# Side-chain changes in a nanobody against a HicB family protein

The target was a predicted nuclease of the RNase H fold, HicB family, from Anaerovibrio lipolyticus.

Target sequence: MEKTLEYYMELDYPVELSKIKPEDGGGFFVYVPLLPGCMSDGDTLEEAYSNIEEAKKEWFSSMIERKMEIPEPTSMR

Starting nanobody, numbered sequentially: DVQLQASGGGSVQAGGSLRLSCVASQNISDFLAMGWYRQVPGSQRERVALIREEYAYSAGSVEGRFTISRDNAKNSIYLQMNNLKPEDSAVYYCRAITSSSYWGQGTQVTVSS

This is the structural model for those sequences.
């Protein structure tokens, strides 16, 4: 109950990133395997990483408000 | 190679609802993800919602109002749009993501105040 949004945002969650073929508009699709529904995209690698950080904030905030369990990357190692 | 046909747009008053549909020409269960994006002329395209398997994402600007879903048997995804606002007016595009990206032609949503 004392774990906050800031606590979770500082954890090192692995991110999966897929490059989209340049001839099809390019860009990246990105998601966090440990956080179901935490996904985004971006036109550049920098945008994709920035956008997934925002998606993580939304995901954590939702789970904290709903008092749902949040998986942590150290528990998966 | 993936063809996407989006439909369900139209005109509605603020506070109203619409349901968009997107039918794919191929089995969507093998896609990495699908989603809905929107664009107002002269602006950059905005991500509205994504779905991967059974997991959904909605952008903060539409959180709580729009819900993406999918039906693998119909090779379709949907966008349920509730409590529509004039700023939701745009062309809505369906997208399929594999190792490539495929876009539908779009469907116009117009919300009048």
């Amino acid at each position: 109950m004392e774990k906050t949004l800031e606590y979770y945002m500082e954890l090192d969650y692995p991110v999966e990133l897929s490059k989209i073929k340049p001839e099809d508009g390019g860009g990246f699709f990105v998601y966090v395997p440990l956080l179901p529904g935490c996904m985004s995209d971006g036109d550049t690698l920098e945008e994709a990483y920035s956008n997934i950080e925002e998606a993580k904030k939304e995901w954590f905030s939702s789970m904290i408000e709903r008092k749902m369990e949040i998986p942590e990357p150290t528990s998966m190692r | 190679d993936v063809q996407l046909q989006a439909s369900g747009g139209g005109s509605v008053q603020a506070g109203g609802s619409l349901r968009l549909s997107c039918v794919a020409s191929q089995n969507i269960s093998d896609f990495l993800a699908m989603g809905w994006y929107r664009q107002v002329p002269g602006s950059q395209r905005e991500r509205v919602a994504l779905i991967r398997e059974e997991y959904a994402y909605s952008a903060g600007s539409v959180e709580g109002r729009f819900t993406i879903s999918r039906d693998n048997a119909k090779n379709s995804i949907y966008l349920q749009m509730n409590n529509l606002k004039p700023e939701d007016s745009a062309v809505y595009y369906c997208r399929a993501i594999t190792s490539s990206s495929y876009w539908g032609q779009g469907t116009q949503v117009t919300v009048s105040s």

All structures and effects on binding described here were computed predictions, not measurements.

## Round 1: arginine 95 to phenylalanine

Arg95, in the binder's CDR3 loop, formed a salt bridge with target Asp41. With phenylalanine there, engagement was predicted to be severely impaired. No reliable bound structure emerged, plausibly because a neutral ring could not replace a long, positive side chain beside that acid.

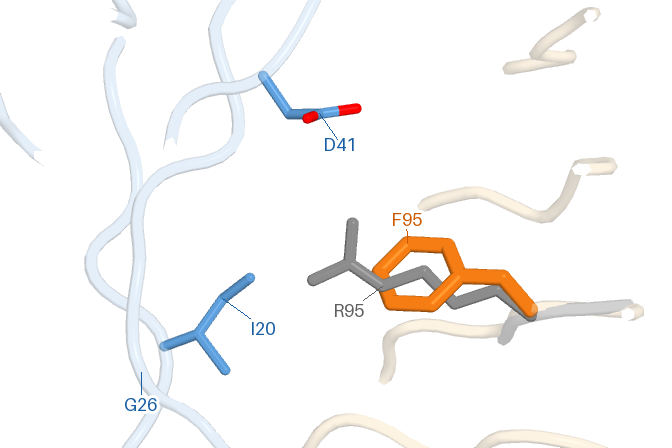
Arginine 95 to phenylalanine, overlaid on the earlier pose, with the old side chain gray, the new one orange and target Ile20, Gly26 and Asp41 blue. Here and below, any dashes link polar atoms that lie close in one sampled model; the discussion ignores those that don't recur across predictions.

## Round 2: leucine 50 to isoleucine

Leu50, in CDR2, rested against target Met39 and Ser40. The isoleucine mutant's predicted binding was greatly diminished, and it could not be placed with confidence. Since these side chains are isomers, shape was the likely problem: isoleucine branches closer to the backbone.

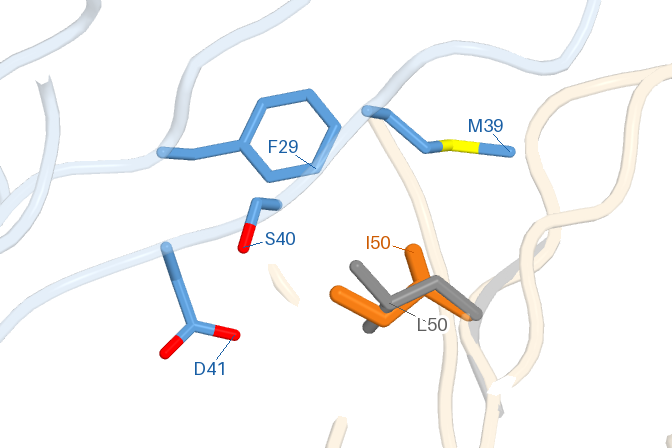
Leucine 50 to isoleucine, overlaid on the earlier pose near target Met39 and Ser40.

## Round 3: tyrosine 55 to leucine and isoleucine 97 to methionine

Tyr55 in CDR2 lay against target Pro36, and Ile97 in CDR3 against target Ile20 and Phe29. The variant with Leu55 and Met97 outperformed the starting design in predicted binding and became the template for subsequent changes.

Both positions kept their partners, and binder Leu32 gained contact with target Ser18. Flexible methionine may have fitted its hydrophobic patch better, but neither change was tested alone.

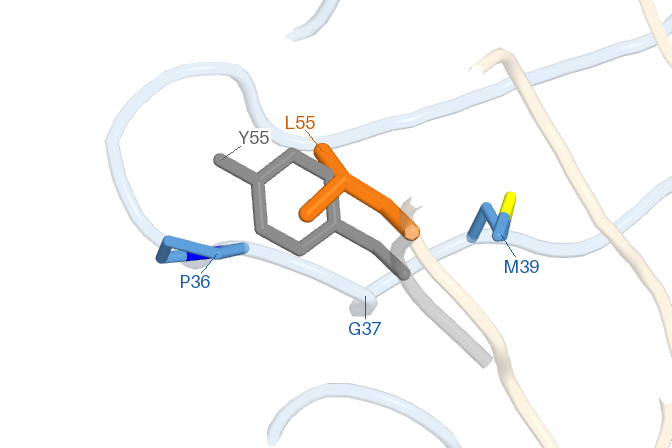
Tyrosine 55 to leucine, with target Pro36, Gly37 and Met39.

## Round 4: alanine 56 to aspartate

Ala56, in CDR2, only grazed target Gly37 and Met39. Modelling suggested that aspartate greatly hindered recognition. The same faint contacts remained and did not explain the loss, though bringing a charge near nonpolar surface may have been costly.

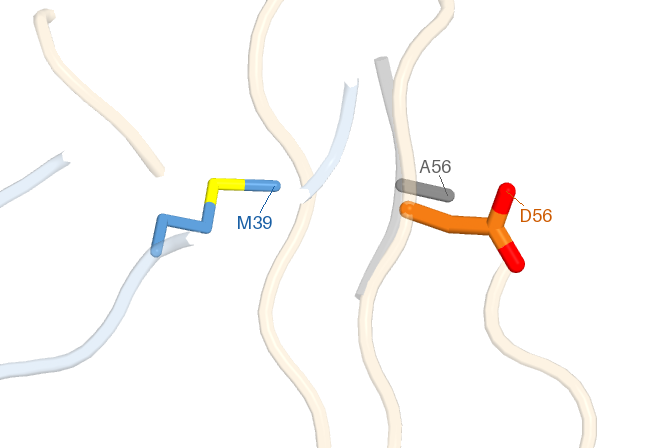
Alanine 56 to aspartate, beside target Met39.

## Round 5: leucine 32 to serine

Leu32, in CDR1, touched target Ser18 and Phe29. The predicted consequence of serine was much weaker binding, with no dependable pose. A small, polar side chain probably could not cover the Phe29 ring as leucine had.

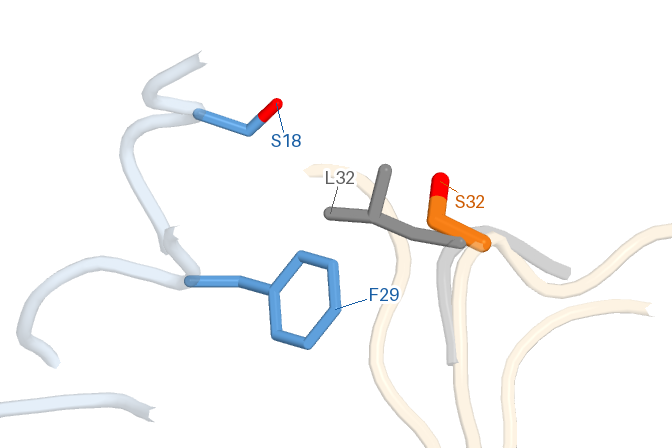
Leucine 32 to serine, overlaid on the earlier pose near target Ser18 and Phe29.

## Round 6: tyrosine 57 to serine

Tyr57, in CDR2, leaned on target Met39 and hydrogen-bonded to Glu58 in a target helix. Once the binder took on serine, its expected engagement was impaired. Ser57 merely brushed target Gly37 and Met39. It retained a hydroxyl but apparently lacked the ring's reach and packing surface.

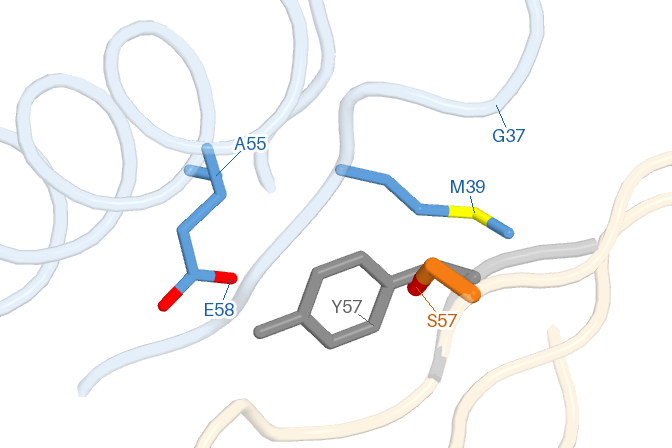
Tyrosine 57 to serine, with target Gly37, Met39 and Glu58.

## Round 7: arginine 52 to histidine and serine 100 to threonine

Arg52, in CDR2, lay across target Phe29, Tyr31 and Met39, hydrogen-bonding to Tyr31. Ser100, in CDR3, touched and hydrogen-bonded to target Asp24. In the mutant with His52 and Thr100, predicted binding was roughly preserved, and the template stayed unchanged.

His52 kept the packing, while Thr100 only skimmed target Ile20, Lys21 and Glu23. Both hydrogen bonds disappeared, suggesting that neither was essential.

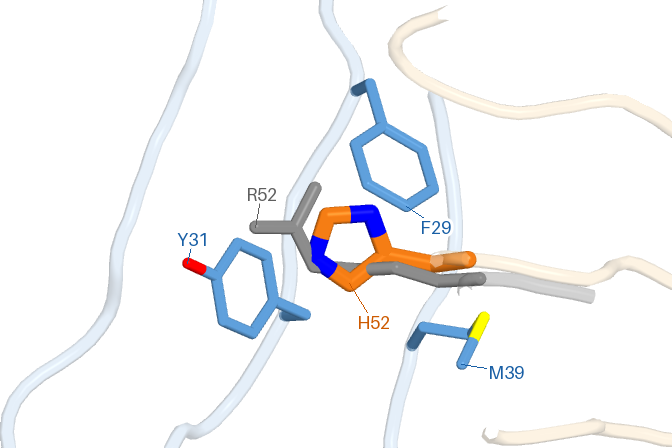
Arginine 52 to histidine, with target Phe29, Tyr31 and Met39.

## Round 8: arginine 52 to leucine and serine 101 to tyrosine

Binder Arg52 covered target Phe29, Tyr31 and Met39, whereas Ser101 in CDR3 scarcely reached target Ile20 and Asp24. The variant with Leu52 and Tyr101 fell far below the template in predicted binding, and its placement was uncertain. Leucine may have suited the aromatic patch poorly, or tyrosine may have crowded the loop.

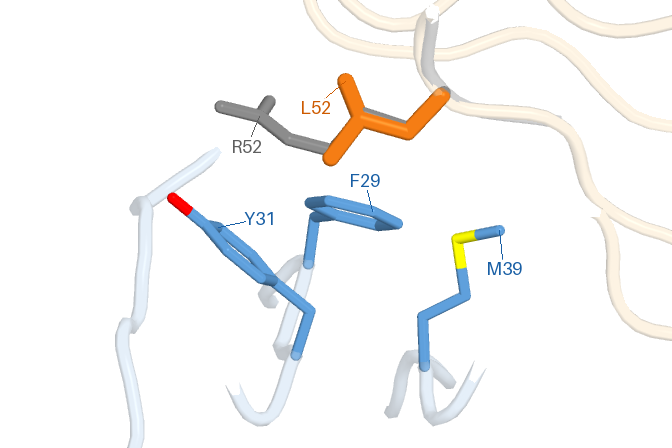
Arginine 52 to leucine, overlaid on the earlier pose near target Phe29, Tyr31 and Met39.

## Round 9: tyrosine 57 to asparagine and methionine 97 to alanine

Binder Tyr57 contacted target Met39 and Glu58, and binder Met97 contacted target Ile20 and Phe29. The model suggested that asparagine and alanine together severely hindered recognition, leaving no convincing complex. Shortening both side chains probably stripped packing from two patches, though each change's share was unknown.

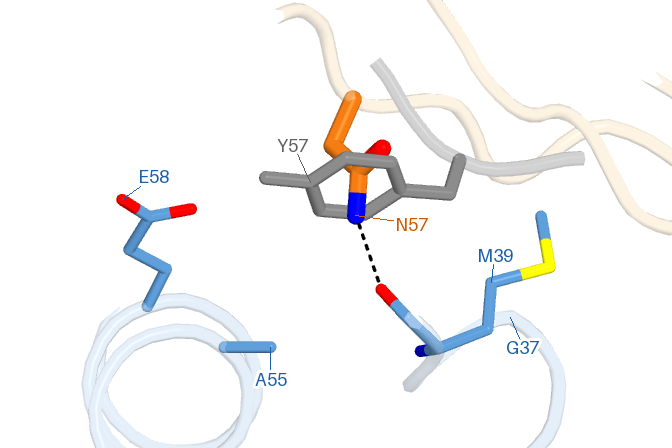
Tyrosine 57 to asparagine, with target Met39 and Glu58.

## Round 10: leucine 55 to isoleucine and arginine 95 to lysine

Binder Leu55 met target Pro36, and binder Arg95 paired with target Asp41. The computed consequence of these two conservative changes was greatly weakened binding.

Ile55 touched target Pro36 and Met39, and Lys95 kept the salt bridge. Elsewhere, however, binder Leu32 lost its packing against target Phe29, as did binder Tyr37 and Arg47 against Asp41. Either change may have shifted the interface despite conserving charge.

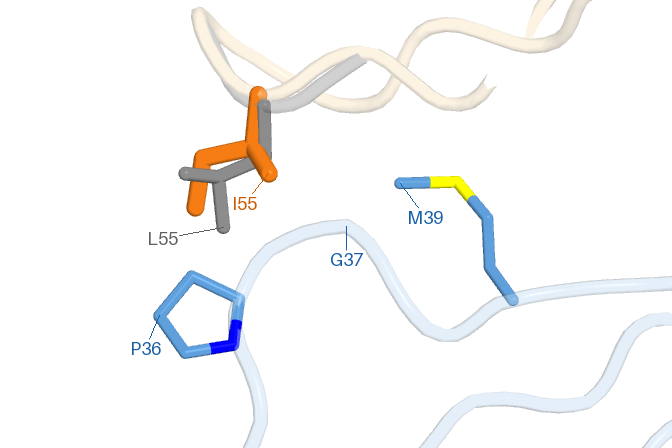
Leucine 55 to isoleucine, with target Pro36, Gly37 and Met39.

## Round 11: alanine 56 to methionine and arginine 95 to serine

Binder Ala56 sat at the edge of target Gly37 and Met39, while binder Arg95 bridged to target Asp41. With methionine and serine in their places, engagement was expected to be severely impaired. No trustworthy pose resulted. The missing positive charge was a plausible cause, as in round 1, but added bulk at 56 could also have contributed.

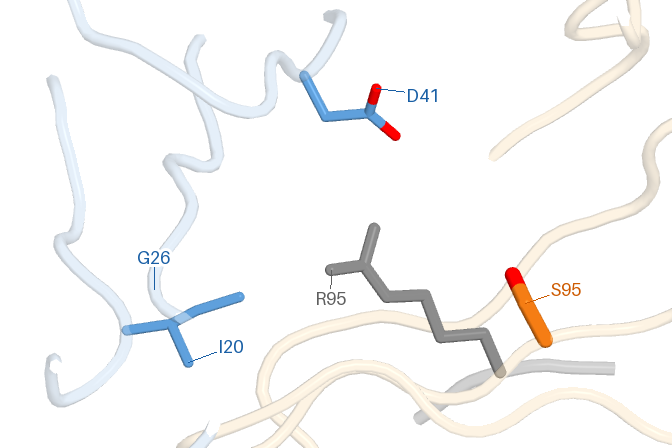
Arginine 95 to serine, with target Ile20, Gly26 and Asp41.

## Round 12: leucine 50 to phenylalanine

Binder Leu50 fitted against the target strand bearing Met39 and Ser40. The phenylalanine mutant showed sharply diminished binding in the prediction, without a well-defined pose. Together with the isoleucine result, this suggested a snug site where hydrophobicity alone was insufficient.

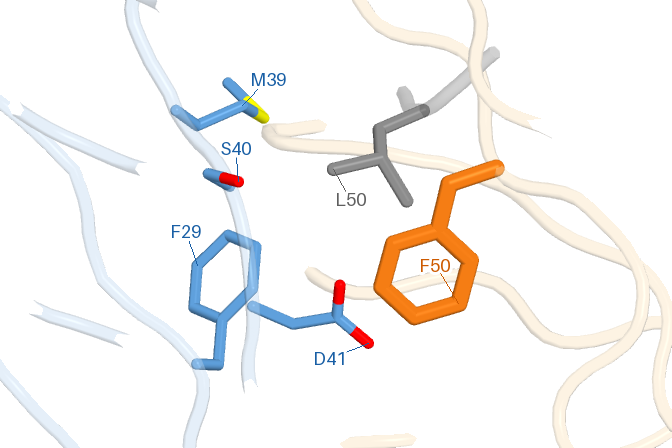
Leucine 50 to phenylalanine, overlaid on the earlier pose near target Met39 and Ser40.

## Round 13: arginine 52 to histidine

Binder Arg52, which contacted target Phe29, Tyr31 and Met39, was now changed alone. The histidine variant's predicted binding paralleled the template's, and it was not adopted. His52 kept those partners without the Tyr31 hydrogen bond. Arginine and histidine both carry flat, polar groups, which may explain their similar fit against aromatic rings.

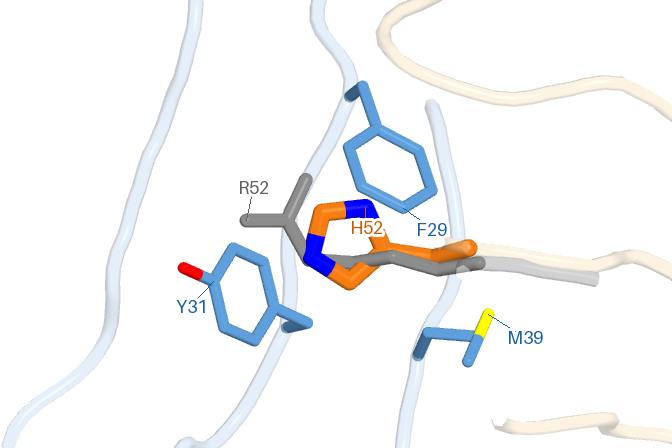
Arginine 52 to histidine, beside target Phe29, Tyr31 and Met39.

## Round 14: serine 100 to leucine

Binder Ser100 hydrogen-bonded to target Asp24. Modelling indicated that leucine hindered recognition. Leu100 lay against target Lys21 and Glu23 instead. Because threonine had lost the same bond without evident cost, the likelier problem was a larger, greasy side chain among charged residues.

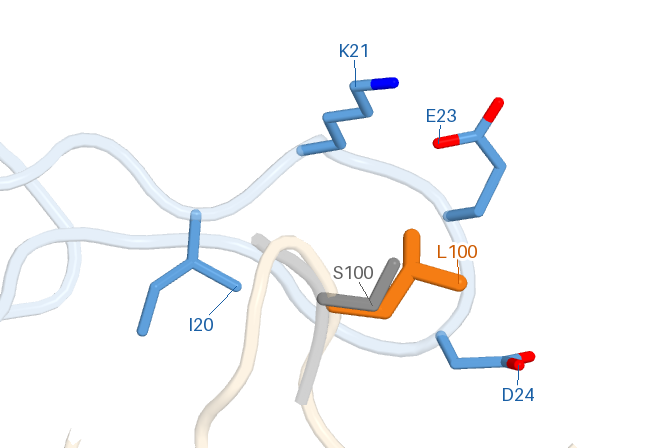
Serine 100 to leucine, with target Lys21, Glu23 and Asp24.

## Round 15: methionine 97 to tryptophan

Binder Met97 rested on target Ile20 and Phe29. The predicted consequence of tryptophan was strengthened binding, and this variant became the template.

Trp97 kept both partners and also reached target Gly27, Phe28 and Asp41, while binder Ser101 gained contact with target Gly25. The broad indole ring probably filled this surface more completely. That apparently outweighed the loss of binder Leu32's contact with target Ser18, binder Arg47's packing against Asp41 and binder Arg52's hydrogen bond to target Tyr31.

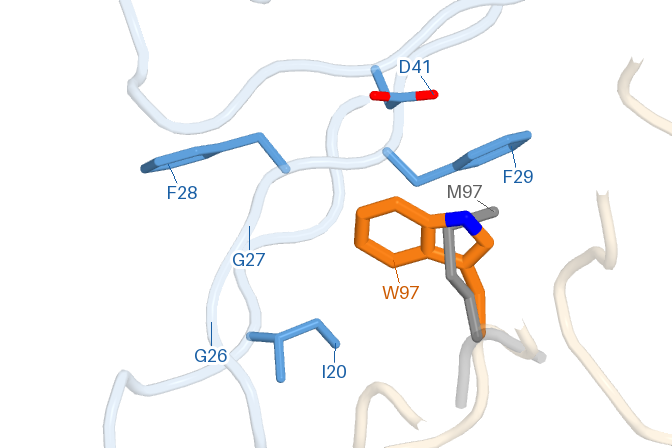
Methionine 97 to tryptophan, with target Ile20, Gly27, Phe28, Phe29 and Asp41.

## Round 16: arginine 52 to histidine and alanine 56 to lysine

Binder Arg52 still covered target Phe29, Tyr31 and Met39, and binder Ala56 lightly touched target Gly37 and Met39. With histidine and lysine introduced, predicted engagement was greatly impaired.

Both positions kept their contacts, but binder Ser101 lost target Gly25. Histidine had been tolerated on the previous template, so suspicion fell on lysine's size or charge, although lysine was never tested alone.

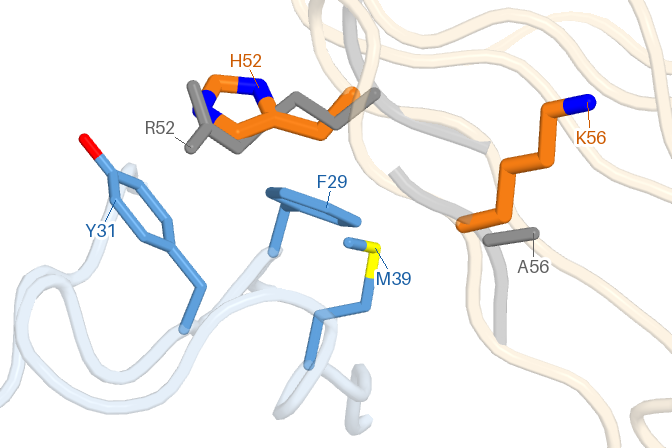
Arginine 52 to histidine and alanine 56 to lysine, with target Phe29, Tyr31 and Met39.

## The resulting design

The best design came from round 15 and was predicted to bind far better than the start. It carried tyrosine 55 to leucine and isoleucine 97 to tryptophan, the latter by way of methionine.

Final sequence: DVQLQASGGGSVQAGGSLRLSCVASQNISDFLAMGWYRQVPGSQRERVALIREELAYSAGSVEGRFTISRDNAKNSIYLQMNNLKPEDSAVYYCRAWTSSSYWGQGTQVTVSS

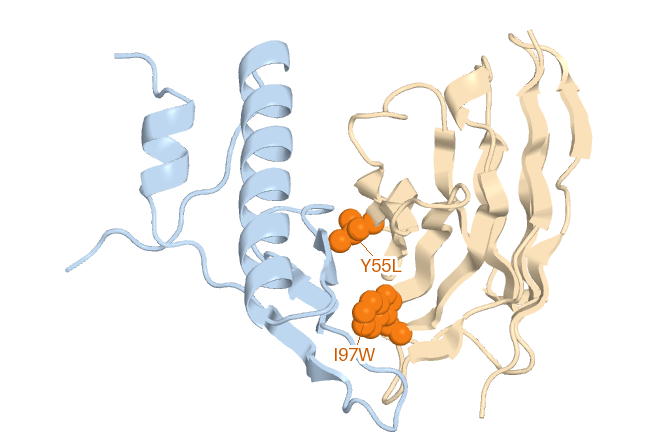
The final complex, with the target pale blue, the binder pale orange and side chains differing from the start as orange spheres.

## What this target wants from a binder

The predictions favored close coverage of the target's hydrophobic strand residues Ile20, Phe29 and Met39. On the binder, that meant tryptophan at 97, leucine at 32 and 50, arginine or histidine at 52, and tyrosine at 57, which also reached target Glu58. Binder Leu55 covered target Pro36, though its own benefit was never isolated.

They also favored polar partners around target Asp41, supplied by binder framework residues Tyr37 and Arg47, which were never varied. Arginine remained preferred at binder position 95, although in the final model it hydrogen-bonded to the backbone of target Gly26 instead of pairing with Asp41.

The predictions argued against reshaping binder Leu50, shrinking Leu32 or Tyr57, replacing Arg95, or adding charge or bulk at Ala56. At binder position 100, they favored a small, polar side chain over leucine.